Interviewer: The target is a K Homology domain-containing protein from unclassified Methanosarcinales.

Target sequence: MLRVADVINAIGRGFSPENAFLLLDDESLLFDVISIAHLTPKTLKRIKGRVIGRNGRTRRVIEDVTGVKISVYGKSIGIIGYPHQAIAAHDAIEMLINGSPHSAVYSFLEKKQRAEERFFFADDKRR

Starting nanobody: QVQLVESGGGLVQAGGSLRLSCTASGRTSSIQRMAWFRQAPGKEREFLATVRQVTGSTYYMDSVKGRFTISRDKGKNTVYLQMDSLKPEDTAVYYCTATLYLSPRPDYWGQGTQVTVSS

Structure prediction before any mutation:
């Protein structure tokens, strides 16, 4: 339908215009949203803190392993990335929401990284 | 923009070792991972090894696993490829690459450094 709507929604959820506009450039990129609007204000704050981590470290690790960009804004967590990468990031964030220790989340991502490294050779042909 | 400069190539006898270096400059904060590729004359470009910028985790293709080691300095602007037990079939131009976030392939390539392994 409207990739433009995805761009607008991504900007509204805290992504830079540069990253959001990539959704128009590459139809393979996904914009995924995990809603946490059902949580109490106290739980919401705690979960956002867990996903971001001290000095943003947890978010940066997830982004580093998967190659996605993550935005924690308002009552949602947004993900921009290619399908396999976005799925791994989504699963890692769900583990954090469900209370998994950060070490378990990082171990999960390490396993996914080993399975996905061959995608580094993904076809050079764009479009 | 990111610029990549490789060094350390040269001529070495079979069974020998070389250490390649690659220094990144420019907007290095947007780099998600760095990697080494090689290309022998008349052959397709071959991915060898990669290292992630934040975690430092590494991955190797089976063809070089156990013989090559990718590493980086603590500043994370320089990556190395330690090549041991070199064989004549390792003769190629070796390229350093940098891949940005949200990119399916390397965005930046170095000029390449020649490695020649004699028998």
């Amino acid at each position: 339908m409207l990739r433009v709507a995805d761009v607008i929604n991504a900007i509204g959820r805290g992504f830079s215009p540069e990253n959001a506009f990539l959704l128009l450039d590459d139809e393979s990129l996904l914009f995924d949203v995990i809603s946490i609007a059902h949580l109490t204000p106290k739980t919401l704050k705690r979960i956002k803190g867990r996903v971001i981590g001290r000095n943003g470290r947890t978010r940066r690790v997830i982004e580093d392993v998967t190659g996605v960009k993550i935005s924690v804004y308002g009552k949602s967590i947004g993900i921009i990335g290619y399908p396999h990468q976005a799925i791994a990031a989504h699963d890692a964030i769900e583990m954090l929401i469900n209370g998994s220790p950060h070490s378990a989340v990082y171990s999960f991502l390490e396993k996914k990284q080993r399975a996905e490294e061959r995608f580094f050779f993904a076809d050079d042909k764009r479009r | 923009q990111v610029q990549l400069v490789e060094s350390g190539g040269g001529l070495v006898q079979a069974g020998g070792s070389l250490r390649l270096s690659c220094t990144a400059s420019g907007r290095t904060s947007s780099i998600q991972r760095m990697a080494w590729f090689r290309q022998a004359p008349g052959k397709e470009r071959e991915f060898l090894a990669t290292v992630r910028q934040v975690t430092g985790s590494t991955y190797y293709m089976d063809s070089v696993k156990g013989r090559f080691t990718i590493s980086r300095d603590k500043g994370k602007n320089t990556v190395y490829l330690q090549m041991d037990s070199l064989k004549p079939e390792d003769t190629a131009v070796y390229y350093c690459t940098a891949t940005l976030y949200l990119s399916p392939r390397p965005d930046y390539w170095g000029q390449g450094t020649q490695v020649t392994v004699s028998s």

Designer: Every structure and outcome here is computed, and none is measured.

Interviewer: Numbering sequentially along each chain, is the binder mutation R105Y likely to hurt the interaction?

Designer: Yes, it is predicted to hurt badly. R105, in CDR3, only grazes target D124 and R126, yet with tyrosine the binder has no reliable modelled placement. Such faint contacts don't explain the drop. The starting design remains our template, the best so far.

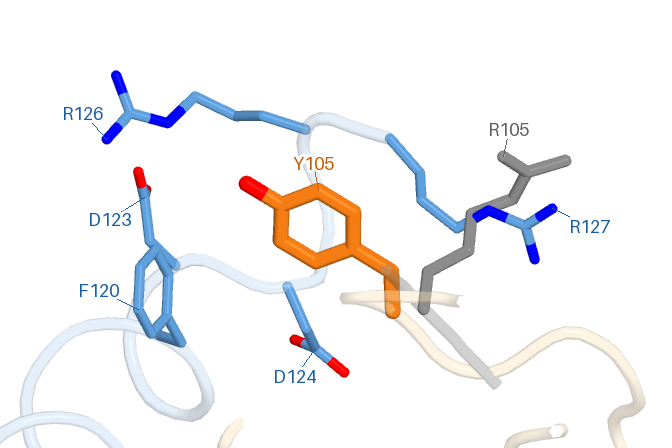
R105Y near target D124 and R126, with the old side chain gray, the new one orange and target residues blue. The close-ups each come from a single predicted structure, whose polar contacts are dashed; the description keeps to bonds found in a majority of the models.

Interviewer: Would L102G be expected to raise or lower binding?

Designer: Lower it sharply, most likely. This CDR3 leucine nestles against target N19, L22, V68, K69 and I80, while its backbone hydrogen-bonds to that of G67. With glycine, no dependable complex emerges, probably because it removes the hydrophobic packing and loosens the loop. We keep leucine.

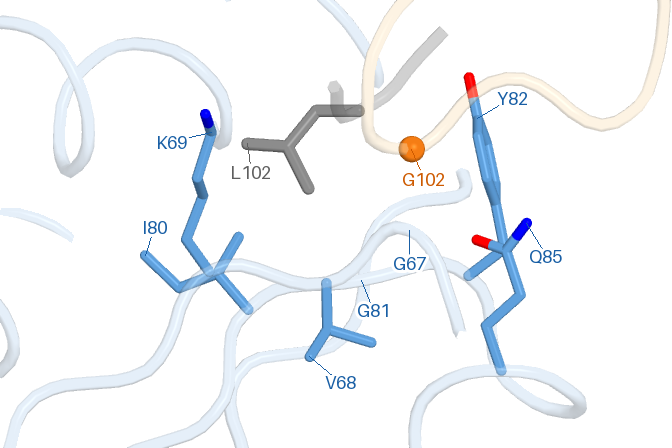
L102G beside target G67, V68, K69 and I80.

Interviewer: Good or bad for binding: T55N?

Designer: Very bad, in the prediction. T55, in CDR2, rests against target V61 and D64 and hydrogen-bonds to D64 through both backbone and side chain. Asparagine leaves the binding mode uncertain. Although polar, it may not reproduce threonine's compact pairing of hydroxyl and methyl groups. Threonine stays.

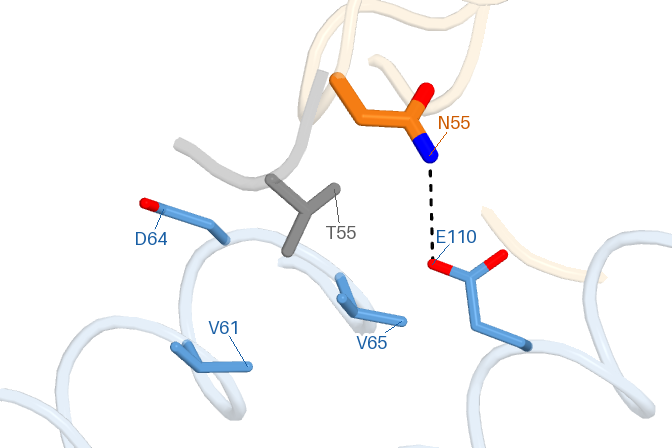
T55N with target V61, D64 and V65.

Interviewer: How does binding shift, if at all, with T50S?

Designer: Predicted binding shifts upward. This CDR2 threonine hardly reaches target E117, whereas serine hydrogen-bonds to it. Losing the methyl group may free the hydroxyl to turn toward the carboxylate. Binder P106 also gains contact with target F121. T50S enters the template.

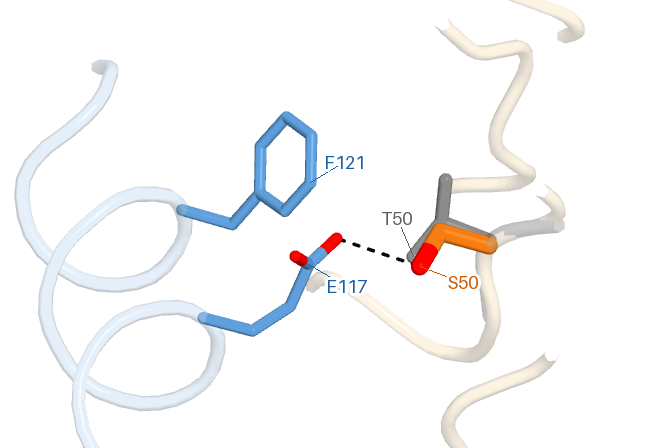
T50S near target E117 and F121.

Interviewer: On that template, does R105Y gain or lose affinity?

Designer: It gains predicted affinity. Here binder R105 lies against target R127, bringing like charges together. Tyrosine instead packs against target F120 and R126, plausibly trading repulsion for aromatic contact. Binder S50 and P104 gain packing with target E117 and F120, respectively, and the backbone of binder S103 hydrogen-bonds to target Q85.

Only T50S separates this round from the first, so the effect appears to depend on background, though the contacts don't show why. R105Y is carried forward.

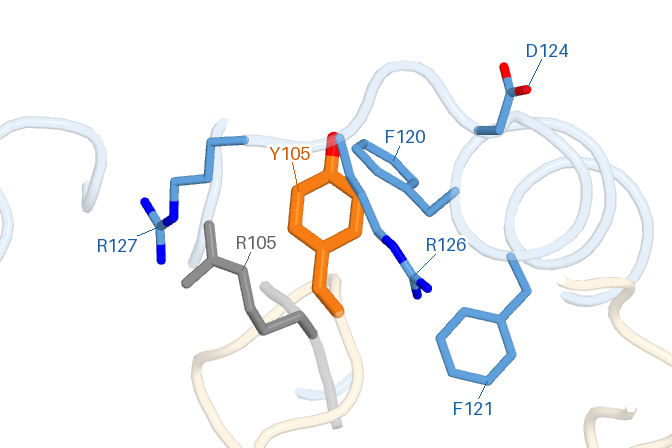
R105Y among target F120, R126 and R127.

Interviewer: Is L102F likely to hurt the interaction?

Designer: Yes, the predicted loss is large. Phenylalanine keeps leucine's contacts, reaches target L29 and G81, and adds a backbone hydrogen bond to Y82. Elsewhere, though, binder S103 loses its bond to target Q85, and binder Q32 and Y105 lose packing with target D64 and R126, respectively. The larger ring may fit only by displacing other parts of the interface. The template is unchanged.

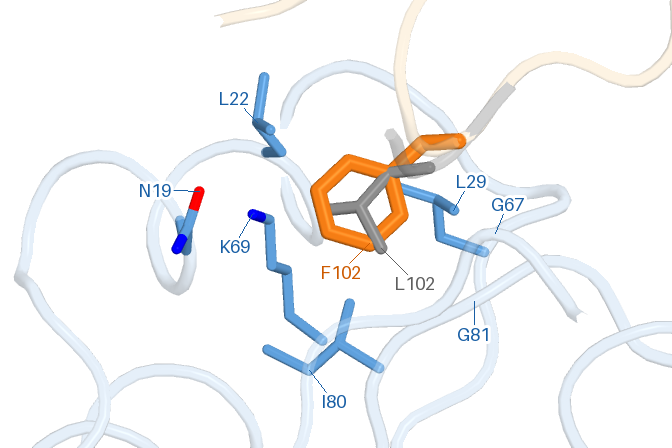
L102F with target L22, L29, I80 and G81.

Interviewer: Relative to the template, would Y101R raise or lower binding?

Designer: Lower it greatly, the prediction says. Y101, in CDR3, lies against target E63, G67 and K69, and with arginine there is no trustworthy docked arrangement. Arginine could in principle pair with the glutamate, but it sacrifices the ring and may be repelled by the lysine. We retain tyrosine.

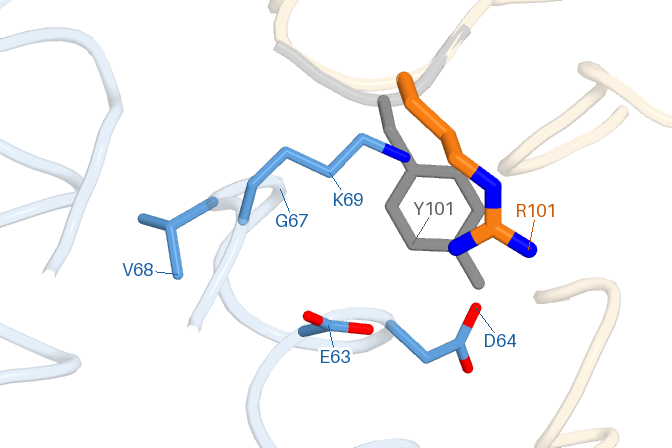
Y101R beside target E63, G67 and K69.

Interviewer: Is P104R good or bad for binding?

Designer: Good, as modelled. Proline at this CDR3 position contacts target Y82 and F120. Arginine keeps both and adds H84, perhaps because its long chain and flat charged tip suit a cluster of aromatic rings. A salt bridge also appears between binder framework residue E44 and target K125. P104R joins T50S and R105Y in the template.

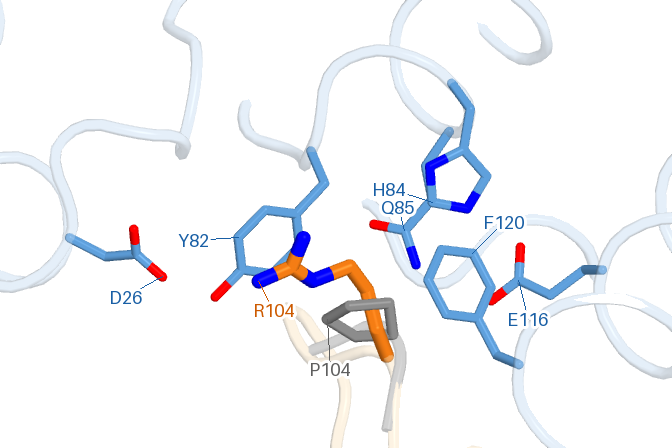
P104R near target Y82, H84 and F120.

Interviewer: What shift in binding, if any, comes with T58H?

Designer: Essentially none is predicted, so the template stands. Both threonine and histidine at this CDR2 position merely brush target Q113. The bridge from binder E44 to target K125 disappears without evident cost, which suggests it contributes little.

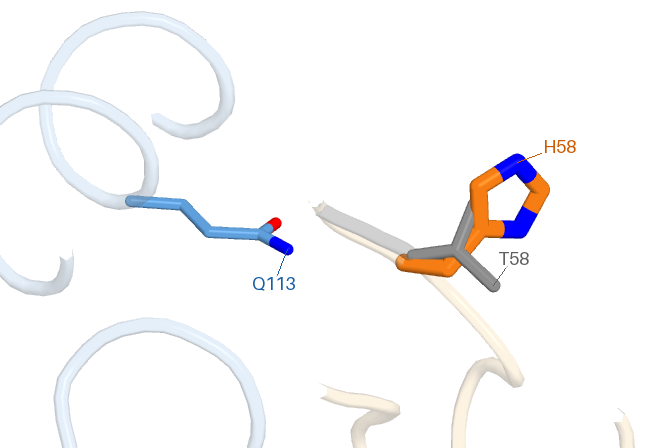
T58H beside target Q113.

Interviewer: Tell me whether L102R gains or loses affinity.

Designer: It loses a great deal of computed affinity. In the template, leucine fills the pocket formed by target N19, L22, V68, K69 and I80. The arginine variant cannot be placed with any certainty. A likely reason is that a long, charged side chain is costly to bury among largely nonpolar neighbours. Leucine remains.

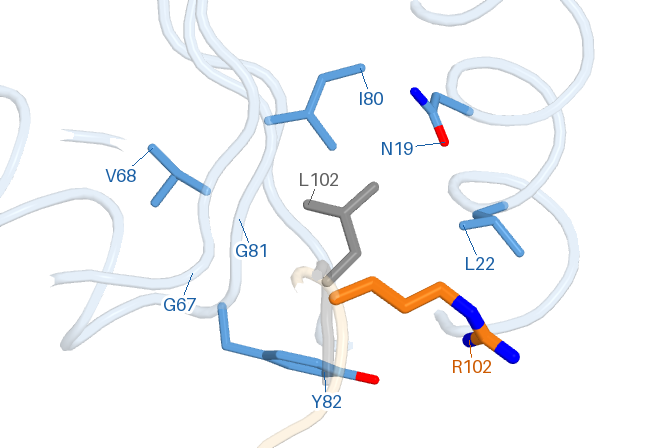
L102R laid onto the template's pose, near target L22, V68 and I80.

Interviewer: Could you let me know whether S57V is likely to hurt the interaction?

Designer: Yes, it is expected to hurt considerably. S57, in CDR2, hydrogen-bonds to target Q113. Valine has no hydroxyl and leans on target E110 instead. Binder Y105 picks up target R127, but in CDR1, R33 loses its salt bridge to target E116 and its packing with E117, while binder A35 loses target F121. The branched, nonpolar group may nudge the binder out of register along this helix. Serine stays.

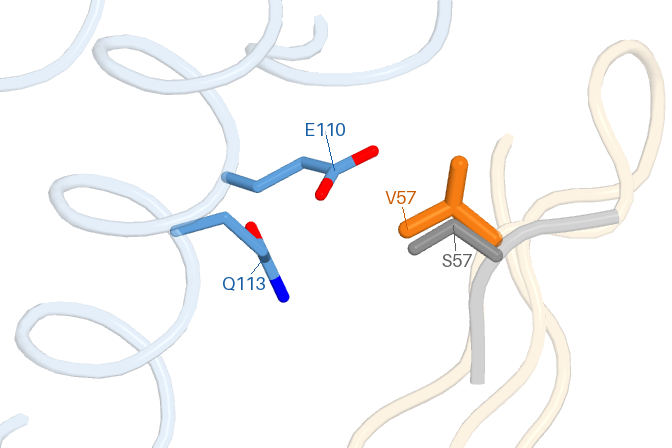
S57V near target E110 and Q113.

Interviewer: Would you expect L102I to raise or lower binding?

Designer: Lower it, according to the prediction, though less severely than the earlier replacements here. Isoleucine preserves the backbone bond with target G67 and the contacts with N19, L22, K69 and I80, but exchanges V68 for L29. Binder Y105 also loses target D124, and binder E44 loses its bridge to target K125. Because the two side chains match in size and are both hydrophobic, the position of the branch seems to matter. The template keeps L102.

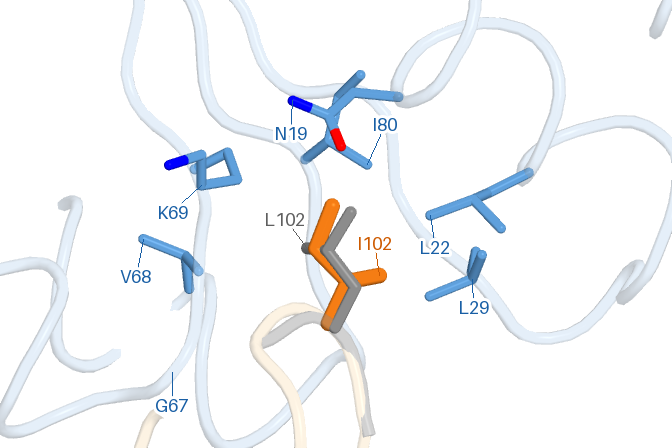
L102I among target L22, L29, V68 and I80.

Interviewer: Good or bad for binding: R52N?

Designer: Bad, by a wide predicted margin. R52, in CDR2, spans two helical stretches of the target. It hydrogen-bonds to the backbone of D64 and V65, lies against both and Q113, and forms a salt bridge with E117. With asparagine, no convincing complex is modelled. That side chain is neutral and probably too short to link the two stretches, so we keep arginine.

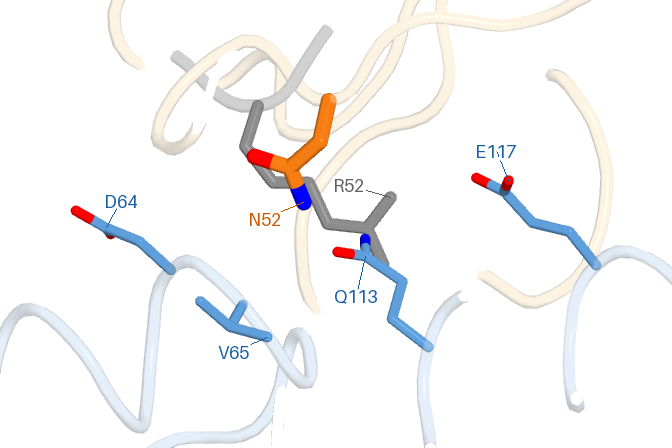
R52N with target D64, V65, Q113 and E117.

Interviewer: How does binding shift, if at all, with R104S?

Designer: Modelled binding shifts downward. Serine still touches target Y82 and F120 but falls short of H84, just as proline does, which supports the idea that arginine's reach is useful. Binder E44, S57 and Y105 also lose their contacts with target K125, Q113 and D124, respectively, so H84 may be only part of the explanation. R104 stays in the template.

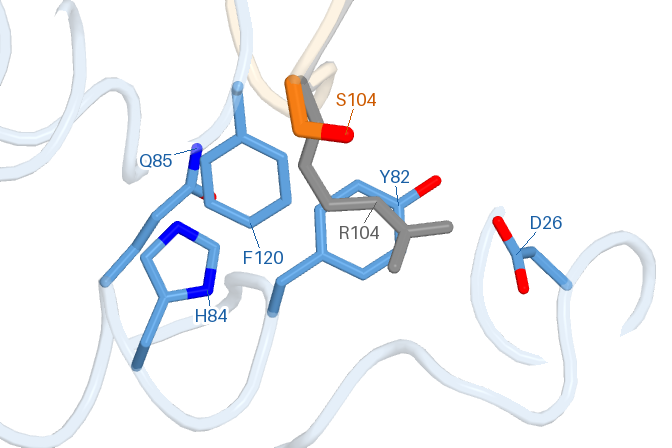
R104S beside target Y82, H84 and F120.

Interviewer: Does the R52H variant gain or lose affinity?

Designer: It loses predicted affinity heavily. Where arginine ties target D64 and V65 to Q113 and E117, histidine leaves the binder without a reliable position. Like asparagine, it can make hydrogen bonds, but it is shorter than arginine and mostly uncharged at neutral pH. Together, the two mutations suggest that this site needs length, positive charge or both. The template holds.

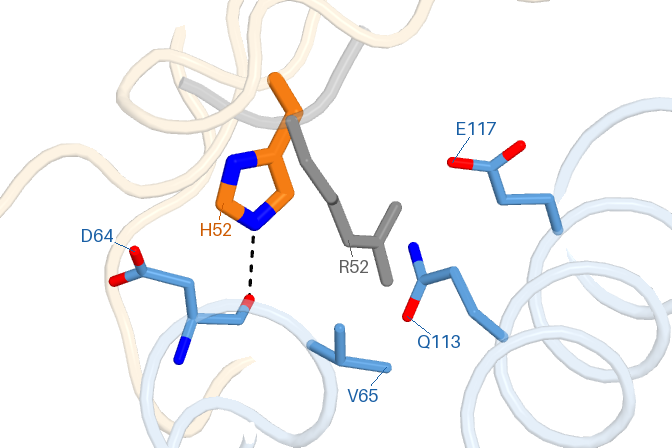
R52H near target D64, V65, Q113 and E117.

Interviewer: Which design comes out best overall?

Designer: The one carrying T50S, P104R and R105Y. It is predicted to bind far better than the starting nanobody, and its interface is modelled with confidence.

Final sequence: QVQLVESGGGLVQAGGSLRLSCTASGRTSSIQRMAWFRQAPGKEREFLASVRQVTGSTYYMDSVKGRFTISRDKGKNTVYLQMDSLKPEDTAVYYCTATLYLSRYPDYWGQGTQVTVSS

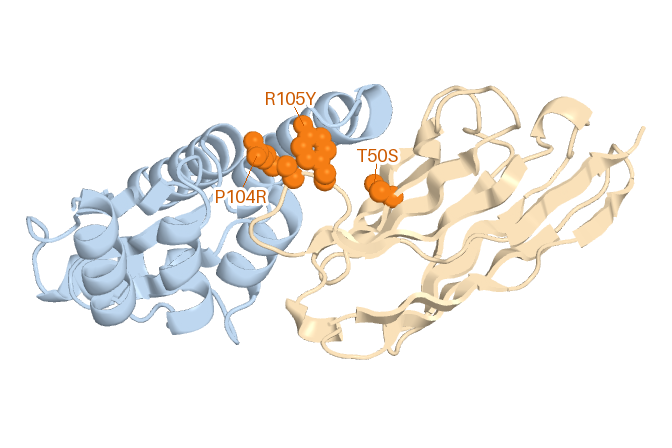
The whole final complex, with the target pale blue, the binder pale orange and the side chains of S50, R104 and Y105 as orange spheres.

Interviewer: What does this target want from a binder?

Designer: In CDR3, the predictions favor leucine at 102, fitted into the pocket around target L22, V68 and I80. Smaller, larger, charged and differently branched replacements all fare worse. Beside it, they favor tyrosine at 101 against target E63, G67 and K69, and a long arginine at 104 reaching target Y82, H84 and F120. Tyrosine at 105 suits target F120 and R126, though its benefit appears only once binder S50 is present.

In CDR2, they favor arginine at 52, linking the backbone of target D64 and V65 to E117. Around it they prefer small hydroxyl side chains: binder S50 for target E117, T55 for target D64 and S57 for target Q113. Position 58 accepts either threonine or histidine. In the final model, binder R33 also pairs with target E116 and E117, and binder A35, F37, F47 and P106 surround target F121, although no mutation tests those positions.

The predictions argue against reshaping L102, swapping the ring at 101 for arginine, shortening the arginines at 52 and 104, or giving up the hydroxyls at 55 and 57. They also favor judging a mutation across the whole interface, since new contacts at one position can come with losses elsewhere.